# Refining an antibody against a bacterial helix-turn-helix protein

The antibody covers a patch of helices and loops on a bacterial helix-turn-helix protein, running from a basic, partly nonpolar stretch to an acidic and polar one.

Target: MNNDLEILGDNIRIERAKRKLTQEQLAEMCGSMSGQHLGKIEKGEIDIRTTTLFAILRALDCDLKDLIDLRGEKNGKS

Starting Fv: VH: QITLKESGPTLVKPTQTLTLTCTVSGFSLTKHSVHWIRQPPGKALEWLGVIYKDGDTDYNAAFMSRLTITKDNSKNQVVLTMNNMDPVDTATYYCARMSSRIAGFVYWGQGTLVTVSS VL: DIQMTQSPSSLSASVGDRVTITCKASQDIYALLAWYQQKPGKAPKLLIYDASKRATGVPDRFSGSGYGTDFTFTISSLQPEDIATYFCQQNFENPKTFGQGTKLEIK

Predicted structure:
């Protein structure tokens, strides 16, 4: 059940790090989110609202498929 | 000009509670996070925790059971409270802030040495 | 927690020498690494961020490189005012963690 949140969170942290963004910087770009809250999202500990997901996508300038592919292709990326 | 300054006792006895205040100027605590970082004499810096602009906190697990960070946005003050001090907690304590554009601690207080001894 | 292992712990060099310090992260931190200079009795000063970018006002003799787990900090021509301790710090995640430092002396 929470595997989807873990996949999403892990991909968010990877795309953030590729862009040389700290958790604080990405959270600031998303608006009223704290770095701790983003950290919990990246660990899969929060079931986020769709509007929060959109804010993250805009801040990272990426598509939803970059963060999650439920066909299993991106899970366990190597 | 952005400044941070630590204040509080310089000598604390073992088992006592340390309270340090970081007074900030040139920026708003409602818009920026403040971190606490310490340095034992001759040793590496240790990150203690952060208080975010919304008042949420994150703590280093090694200190989590005895560490509290709070703030008063209107007084421009961030407060570190550390319970049950031990001589190994002797260190210089800093408050610090990152820049919004640079992934690093750009602004530091001058630091305050806290000695824990009988 | 991400451990940052720095080498060497101390270094003695002459004015004009090239100095190299290394830092290894216990896991991939991509380019989220900073280097600091700290002089006795002073707060740290940020020199390098994002592994290779100089902070504002930092002389170009200071440089950094690396990606992933292995990082290098270089002073191309050592100056007398560069006597200090240098250390790395990862910005990938909390807790933020620091290398143990390299004490640089001029002989």

Broadly, the light chain covers target Arg13 to Thr22, and the heavy chain Glu24 to Gln36. Antibody residues are marked heavy or light, and all others are the target's. Numbering is sequential along each chain. All structures and binding effects here come from prediction, not measurement.

## Step 1

Q: Heavy Met98 grazes Thr22, while light Phe92 packs against Arg13 and Ala17. Are heavy M98L and light F92L predicted to strengthen or weaken binding?

A: Neither; predicted binding stays about the same, and the starting design remains the current lead. Heavy Leu98 meets Glu24, but the light chain loses packing at Ala17 and Leu21, possibly offsetting that gain.

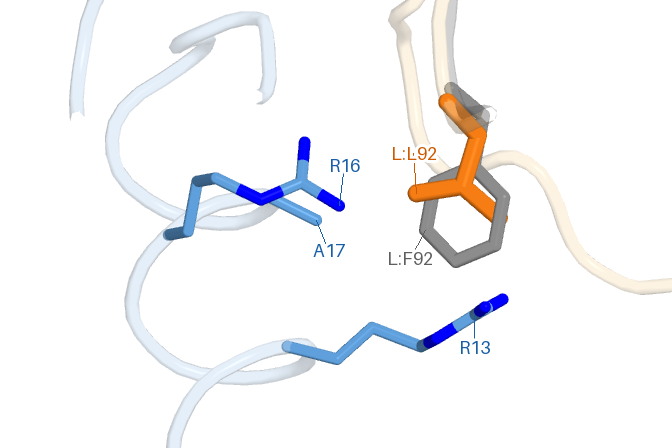
Light F92L beside Arg13, Arg16 and Ala17, with the old side chain gray, the new orange and target residues blue. In every panel, a dashed line is a polar contact in that particular model; the text counts only contacts that most of the models share.

## Step 2

Q: Heavy Thr57 makes a backbone hydrogen bond to Gln36, which heavy Asp58 also touches. Would heavy T57V with D58R mature affinity?

A: No, predicted affinity erodes. No reliable pose emerges, though reversing the charge beside Gln36 may be unfavorable.

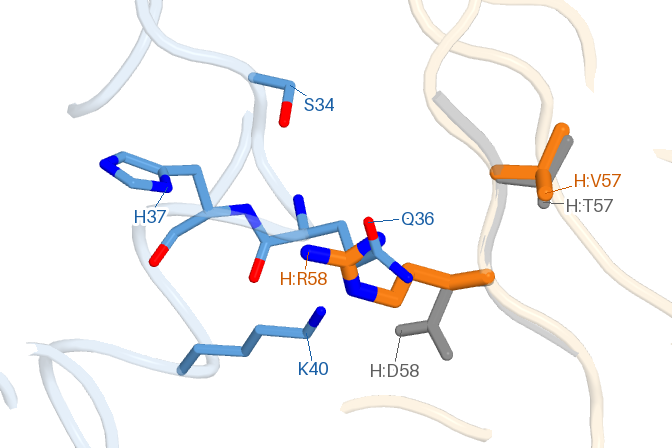
Heavy T57V and D58R, overlaid on the earlier pose, near Ser34, Gln36, His37 and Lys40.

## Step 3

Q: Heavy Ser100 makes a backbone hydrogen bond to Gln25, heavy Arg101 brushes Gln25, and light Phe92 covers Arg13 and Ala17. Which binds more strongly, the current lead or heavy S100K and R101D with light F92L?

A: The variant is predicted to be far stronger and becomes the current lead. The Gln25 contacts persist, and light Leu92 keeps Arg13 but loses Ala17. Contacts do not explain the gain.

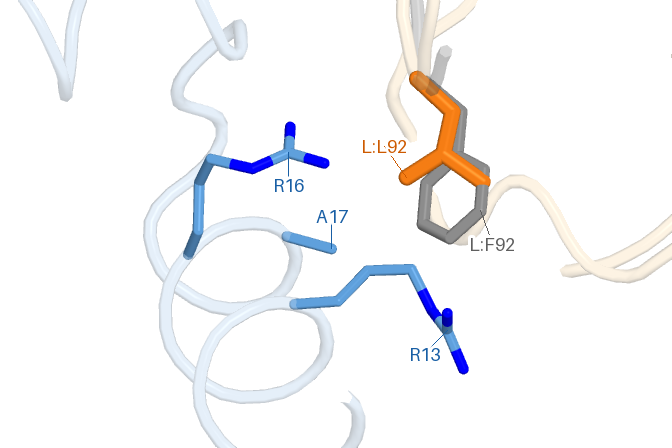
Light F92L beside Arg13, Arg16 and Ala17.

## Step 4

Q: Heavy Ala103 skims Lys20, Thr22 and Gln25, and light Tyr30 rests on Ala17. Will heavy A103Y and light Y30V let the antibody engage more strongly?

A: No, far less strongly in the prediction. The pose is uncertain; tyrosine may not fit where alanine sat.

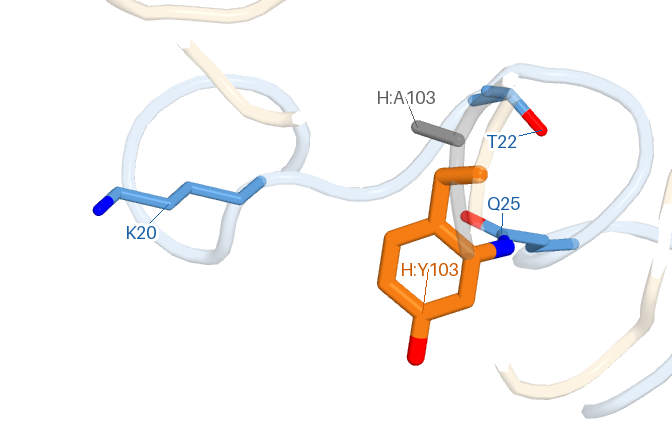
Heavy A103Y near Lys20, Thr22 and Gln25.

## Step 5

Q: Heavy Tyr52 lies along Ser34 to Gln36, hydrogen-bonding to the Gln36 backbone, and light Tyr30 contacts Ala17. Should heavy Y52F with light Y30L strengthen or weaken binding?

A: The pair is predicted to weaken it. Light Leu30 touches Ala17 and Lys18. Heavy Phe52 still packs but lacks the hydrogen-bonding hydroxyl, a possible cost.

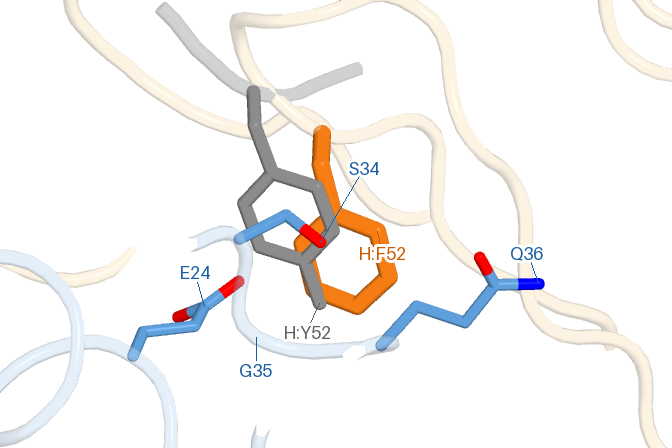
Heavy Y52F against Glu24, Ser34, Gly35 and Gln36.

## Step 6

Q: Heavy Asp58 leans on Gln36, and heavy Asp101 scarcely reaches Gln25. Would heavy D58N with D101L count as affinity-maturing?

A: No, computed affinity falls. Both contacts persist, and heavy Lys100 even gains a salt bridge to Glu28, so the loss goes unexplained.

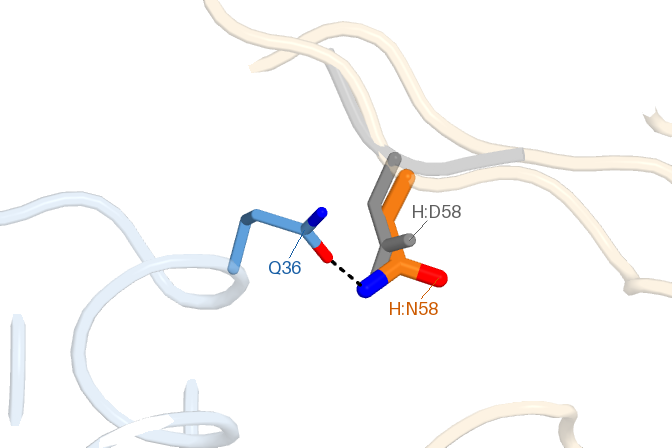
Heavy D58N beside Gln36.

## Step 7

Q: Heavy Lys53 now only grazes Glu28 and Gly31, and heavy Asp58 contacts Gln36. How does heavy K53Y with D58N rank against the current lead?

A: The current lead is predicted to bind far more strongly. The variant cannot be placed reliably; removing a positive charge near Glu28 may hurt.

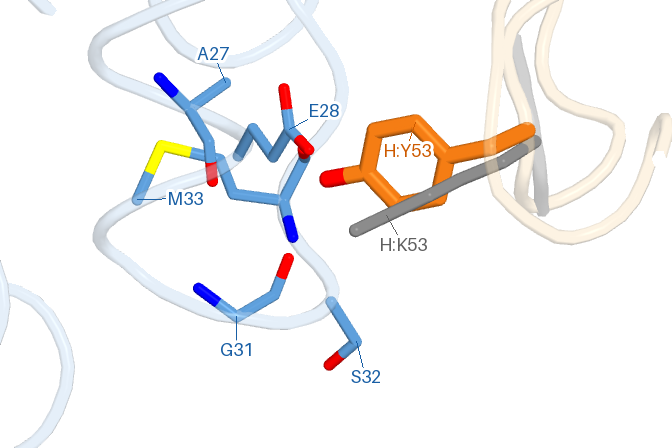
Heavy K53Y, overlaid on the earlier pose, near Glu28, Gly31 and Ser32.

## Step 8

Q: Heavy Ala103 brushes Lys20, Thr22 and Gln25, light Lys53 sits near Lys20, and light Leu92 contacts Arg13 and Arg16. Will heavy A103L with light K53W and L92E tighten engagement?

A: No, modelled engagement is far weaker, with no dependable pose. Crowding at heavy position 103 is again plausible, though any of the replacements could contribute.

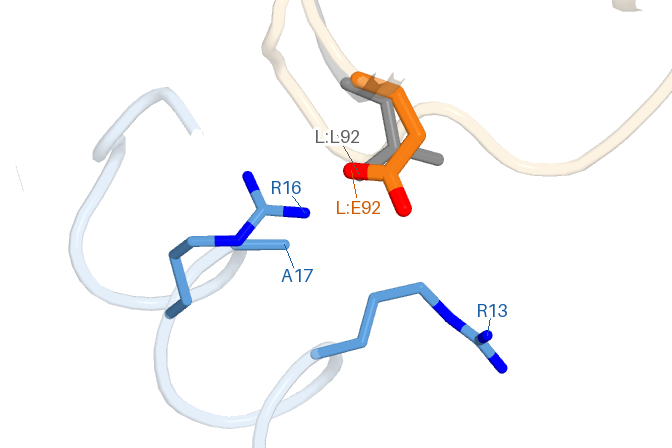
Light L92E, overlaid on the earlier pose, near Arg13, Arg16 and Ala17.

## Step 9

Q: Heavy Asp56 hydrogen-bonds to Ser34, and light Glu93 currently skims Gln23. Are heavy D56Q and light E93Q expected to strengthen or weaken binding?

A: They are expected to weaken it greatly. Heavy Gln56 trades Ser34 for Gln36, and light Gln93 makes only glancing contacts. Heavy Tyr52 loses its hydrogen bond, and heavy Asp58 and light Asn91 their packing, suggesting a wider disturbance.

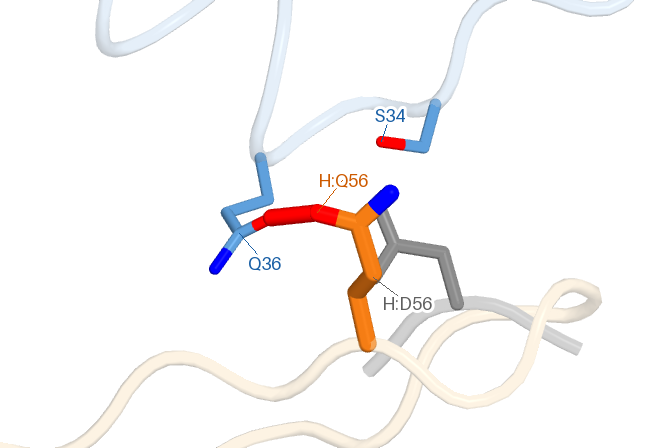
Heavy D56Q beside Ser34 and Gln36.

## Step 10

Q: Heavy Asp54 grazes Ser34, heavy Lys100 has a backbone bond to Gln25, and heavy Ala103 borders Thr22. Would heavy D54N, K100S and A103P mature affinity?

A: No, predicted affinity erodes sharply. The binding geometry is unresolved, but proline might distort heavy CDR3.

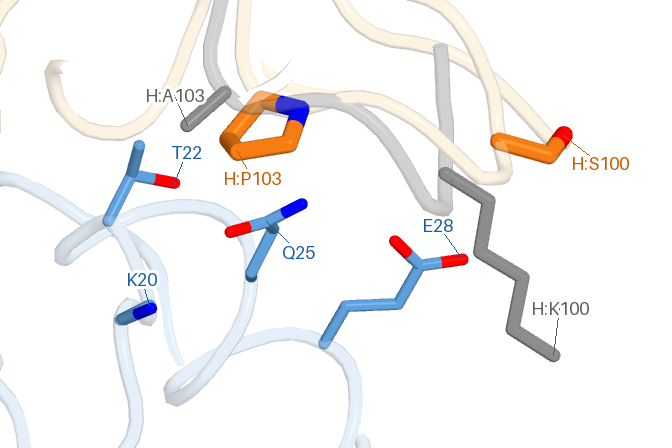
Heavy K100S and A103P, overlaid on the earlier pose, near Lys20, Thr22, Gln25 and Glu28.

## Step 11

Q: Heavy His35 hydrogen-bonds to Glu24, and heavy Asp58 touches Gln36. Which binds more strongly, heavy H35R with D58T or the current lead?

A: The current lead, by a wide predicted margin. No trustworthy pose results; arginine complements Glu24 in charge but may be too long here.

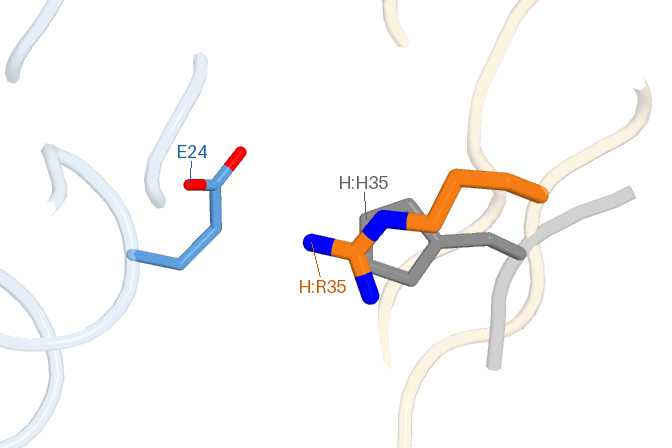
Heavy H35R near Glu24.

## Step 12

Q: Heavy Met98 just reaches Thr22 and Glu24, while light Ser52 has no stable target contact. Will heavy M98L with light S52D engage the target more strongly?

A: Yes, predicted binding improves, making this the current lead. Heavy Leu98 packs against Glu24, which loses its bond to heavy Ser33, and Gln36 packing passes from heavy Asp58 to heavy Asp56. Light Asp52 remains out of steady contact. Since heavy M98L brings no gain in step 1's pairing, longer-range attraction to the basic stretch may contribute.

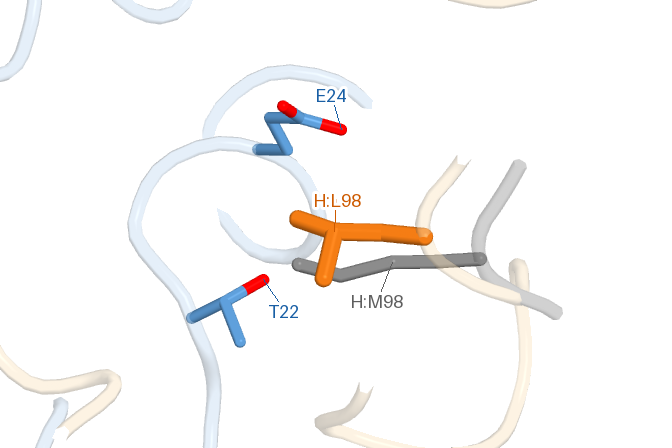
Heavy M98L beside Thr22 and Glu24.

## Step 13

Q: Heavy Asp54 brushes Ser34, and light Leu92 holds a backbone hydrogen bond to Arg16. Should heavy D54N with light L92I strengthen or weaken binding?

A: The pair is predicted to strengthen it and is carried forward. Light Ile92 keeps the bond and packs against Arg13 and Ala17, heavy Asn54 skims Ser32 and Ser34, and heavy Ser33 regains Glu24. Isoleucine's branching may fit this helix better, though neither replacement is tested alone.

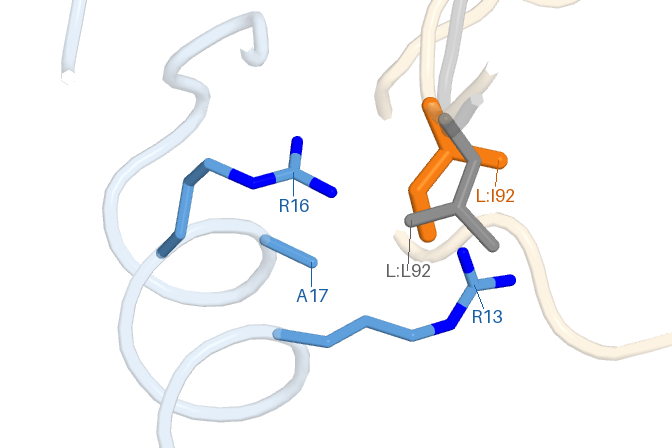
Light L92I beside Arg13, Arg16 and Ala17.

## Step 14

Q: Heavy Ser33 hydrogen-bonds to Glu24, and light Glu93 now forms a salt bridge with Arg13. Would heavy S33P with light E93A mature affinity?

A: No, computed affinity drops steeply. Heavy Pro33 merely packs against Glu24, and light Ala93 grazes Gln23. Losing the polar interactions is the likely cause.

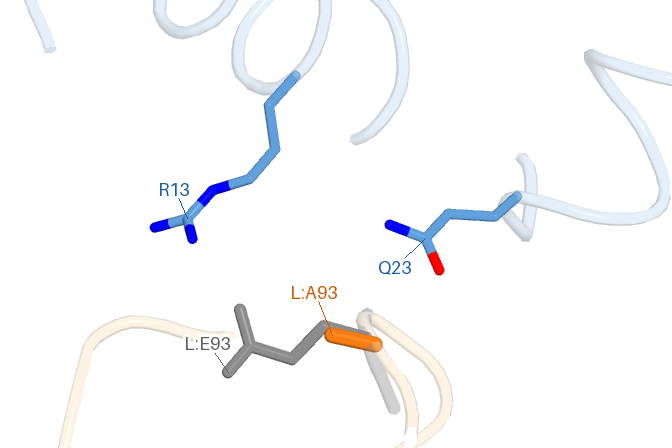
Light E93A near Arg13 and Gln23.

## Step 15

Q: Heavy Asp101 skims Gln25, and light Ile92 covers Arg13 and Ala17. How does heavy D101L with light I92Q rank against the current lead?

A: The current lead is modelled as far stronger. Light Gln92 loses Ala17, and heavy Leu98 loses Glu24. Heavy Leu101 still skims Gln25, but its presence in step 6's decline too hints that aspartate matters there.

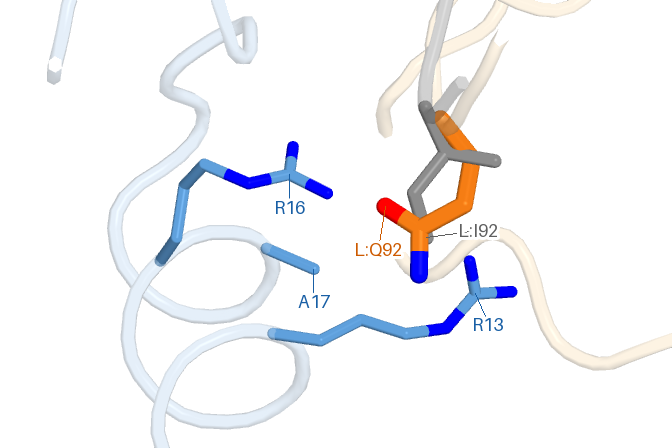
Light I92Q beside Arg13, Arg16 and Ala17.

## Step 16

Q: Heavy Tyr52 spans Glu24 and Ser34 to Gln36, light Tyr30 touches Ala17 and Lys18, and light Asn91 meets Thr22. Will heavy Y52R with light Y30W and N91Y tighten engagement?

A: No, predicted engagement is far weaker. Light Trp30 contacts Ile14 and Ala17, and light Tyr91 keeps Thr22. Glu24 gains heavy Arg52, light Asn94 and light Lys96 as partners but loses heavy Ser33 and heavy His35, while heavy Thr57 releases Gln36. New salt bridges apparently cannot repay the disruption.

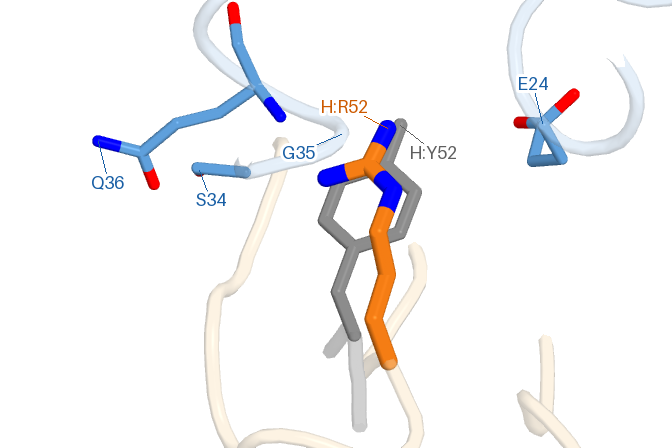
Heavy Y52R near Glu24, Ser34, Gly35 and Gln36.

## What the target wants

The best design comes from step 13 and is predicted to bind far more strongly than the start. It carries heavy D54N, M98L, S100K and R101D, plus light S52D and F92I.

Final Fv: VH: QITLKESGPTLVKPTQTLTLTCTVSGFSLTKHSVHWIRQPPGKALEWLGVIYKNGDTDYNAAFMSRLTITKDNSKNQVVLTMNNMDPVDTATYYCARLSKDIAGFVYWGQGTLVTVSS VL: DIQMTQSPSSLSASVGDRVTITCKASQDIYALLAWYQQKPGKAPKLLIYDADKRATGVPDRFSGSGYGTDFTFTISSLQPEDIATYFCQQNIENPKTFGQGTKLEIK

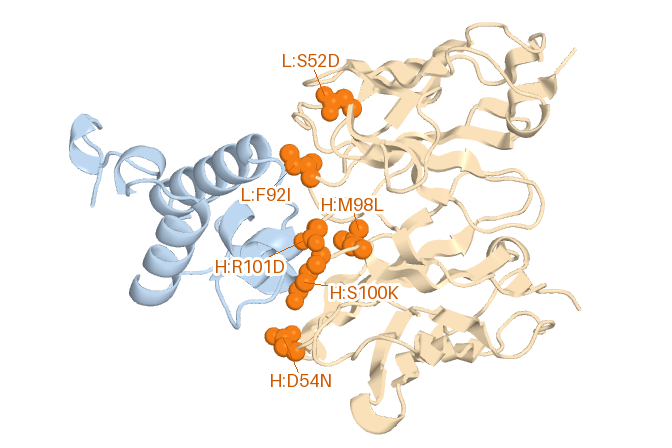
The final complex, with the target pale blue, the antibody pale orange and changed side chains as orange spheres.

On the acidic and polar side, predictions favor hydrogen bonds from heavy Ser33 and heavy His35 to Glu24, with aromatic heavy Tyr52 and aliphatic heavy Leu98 packed alongside. Positive heavy Lys53 pairs with Glu28, short heavy Asp56 bonds to Ser34, and heavy Thr57 and heavy Lys100 supply backbone bonds.

On the basic side, they favor nonpolar packing around Ala17 from light Tyr30, light Leu32 and light Ile92, with acidic light Glu93 facing Arg13.

Variants with bulk or proline at heavy 103, arginine at heavy 35 or 52, leucine at heavy 101, polar residues at light 92, or any replacement of heavy Asp58 all fare worse in prediction. Because replacements always come in combination, each preference remains an inference.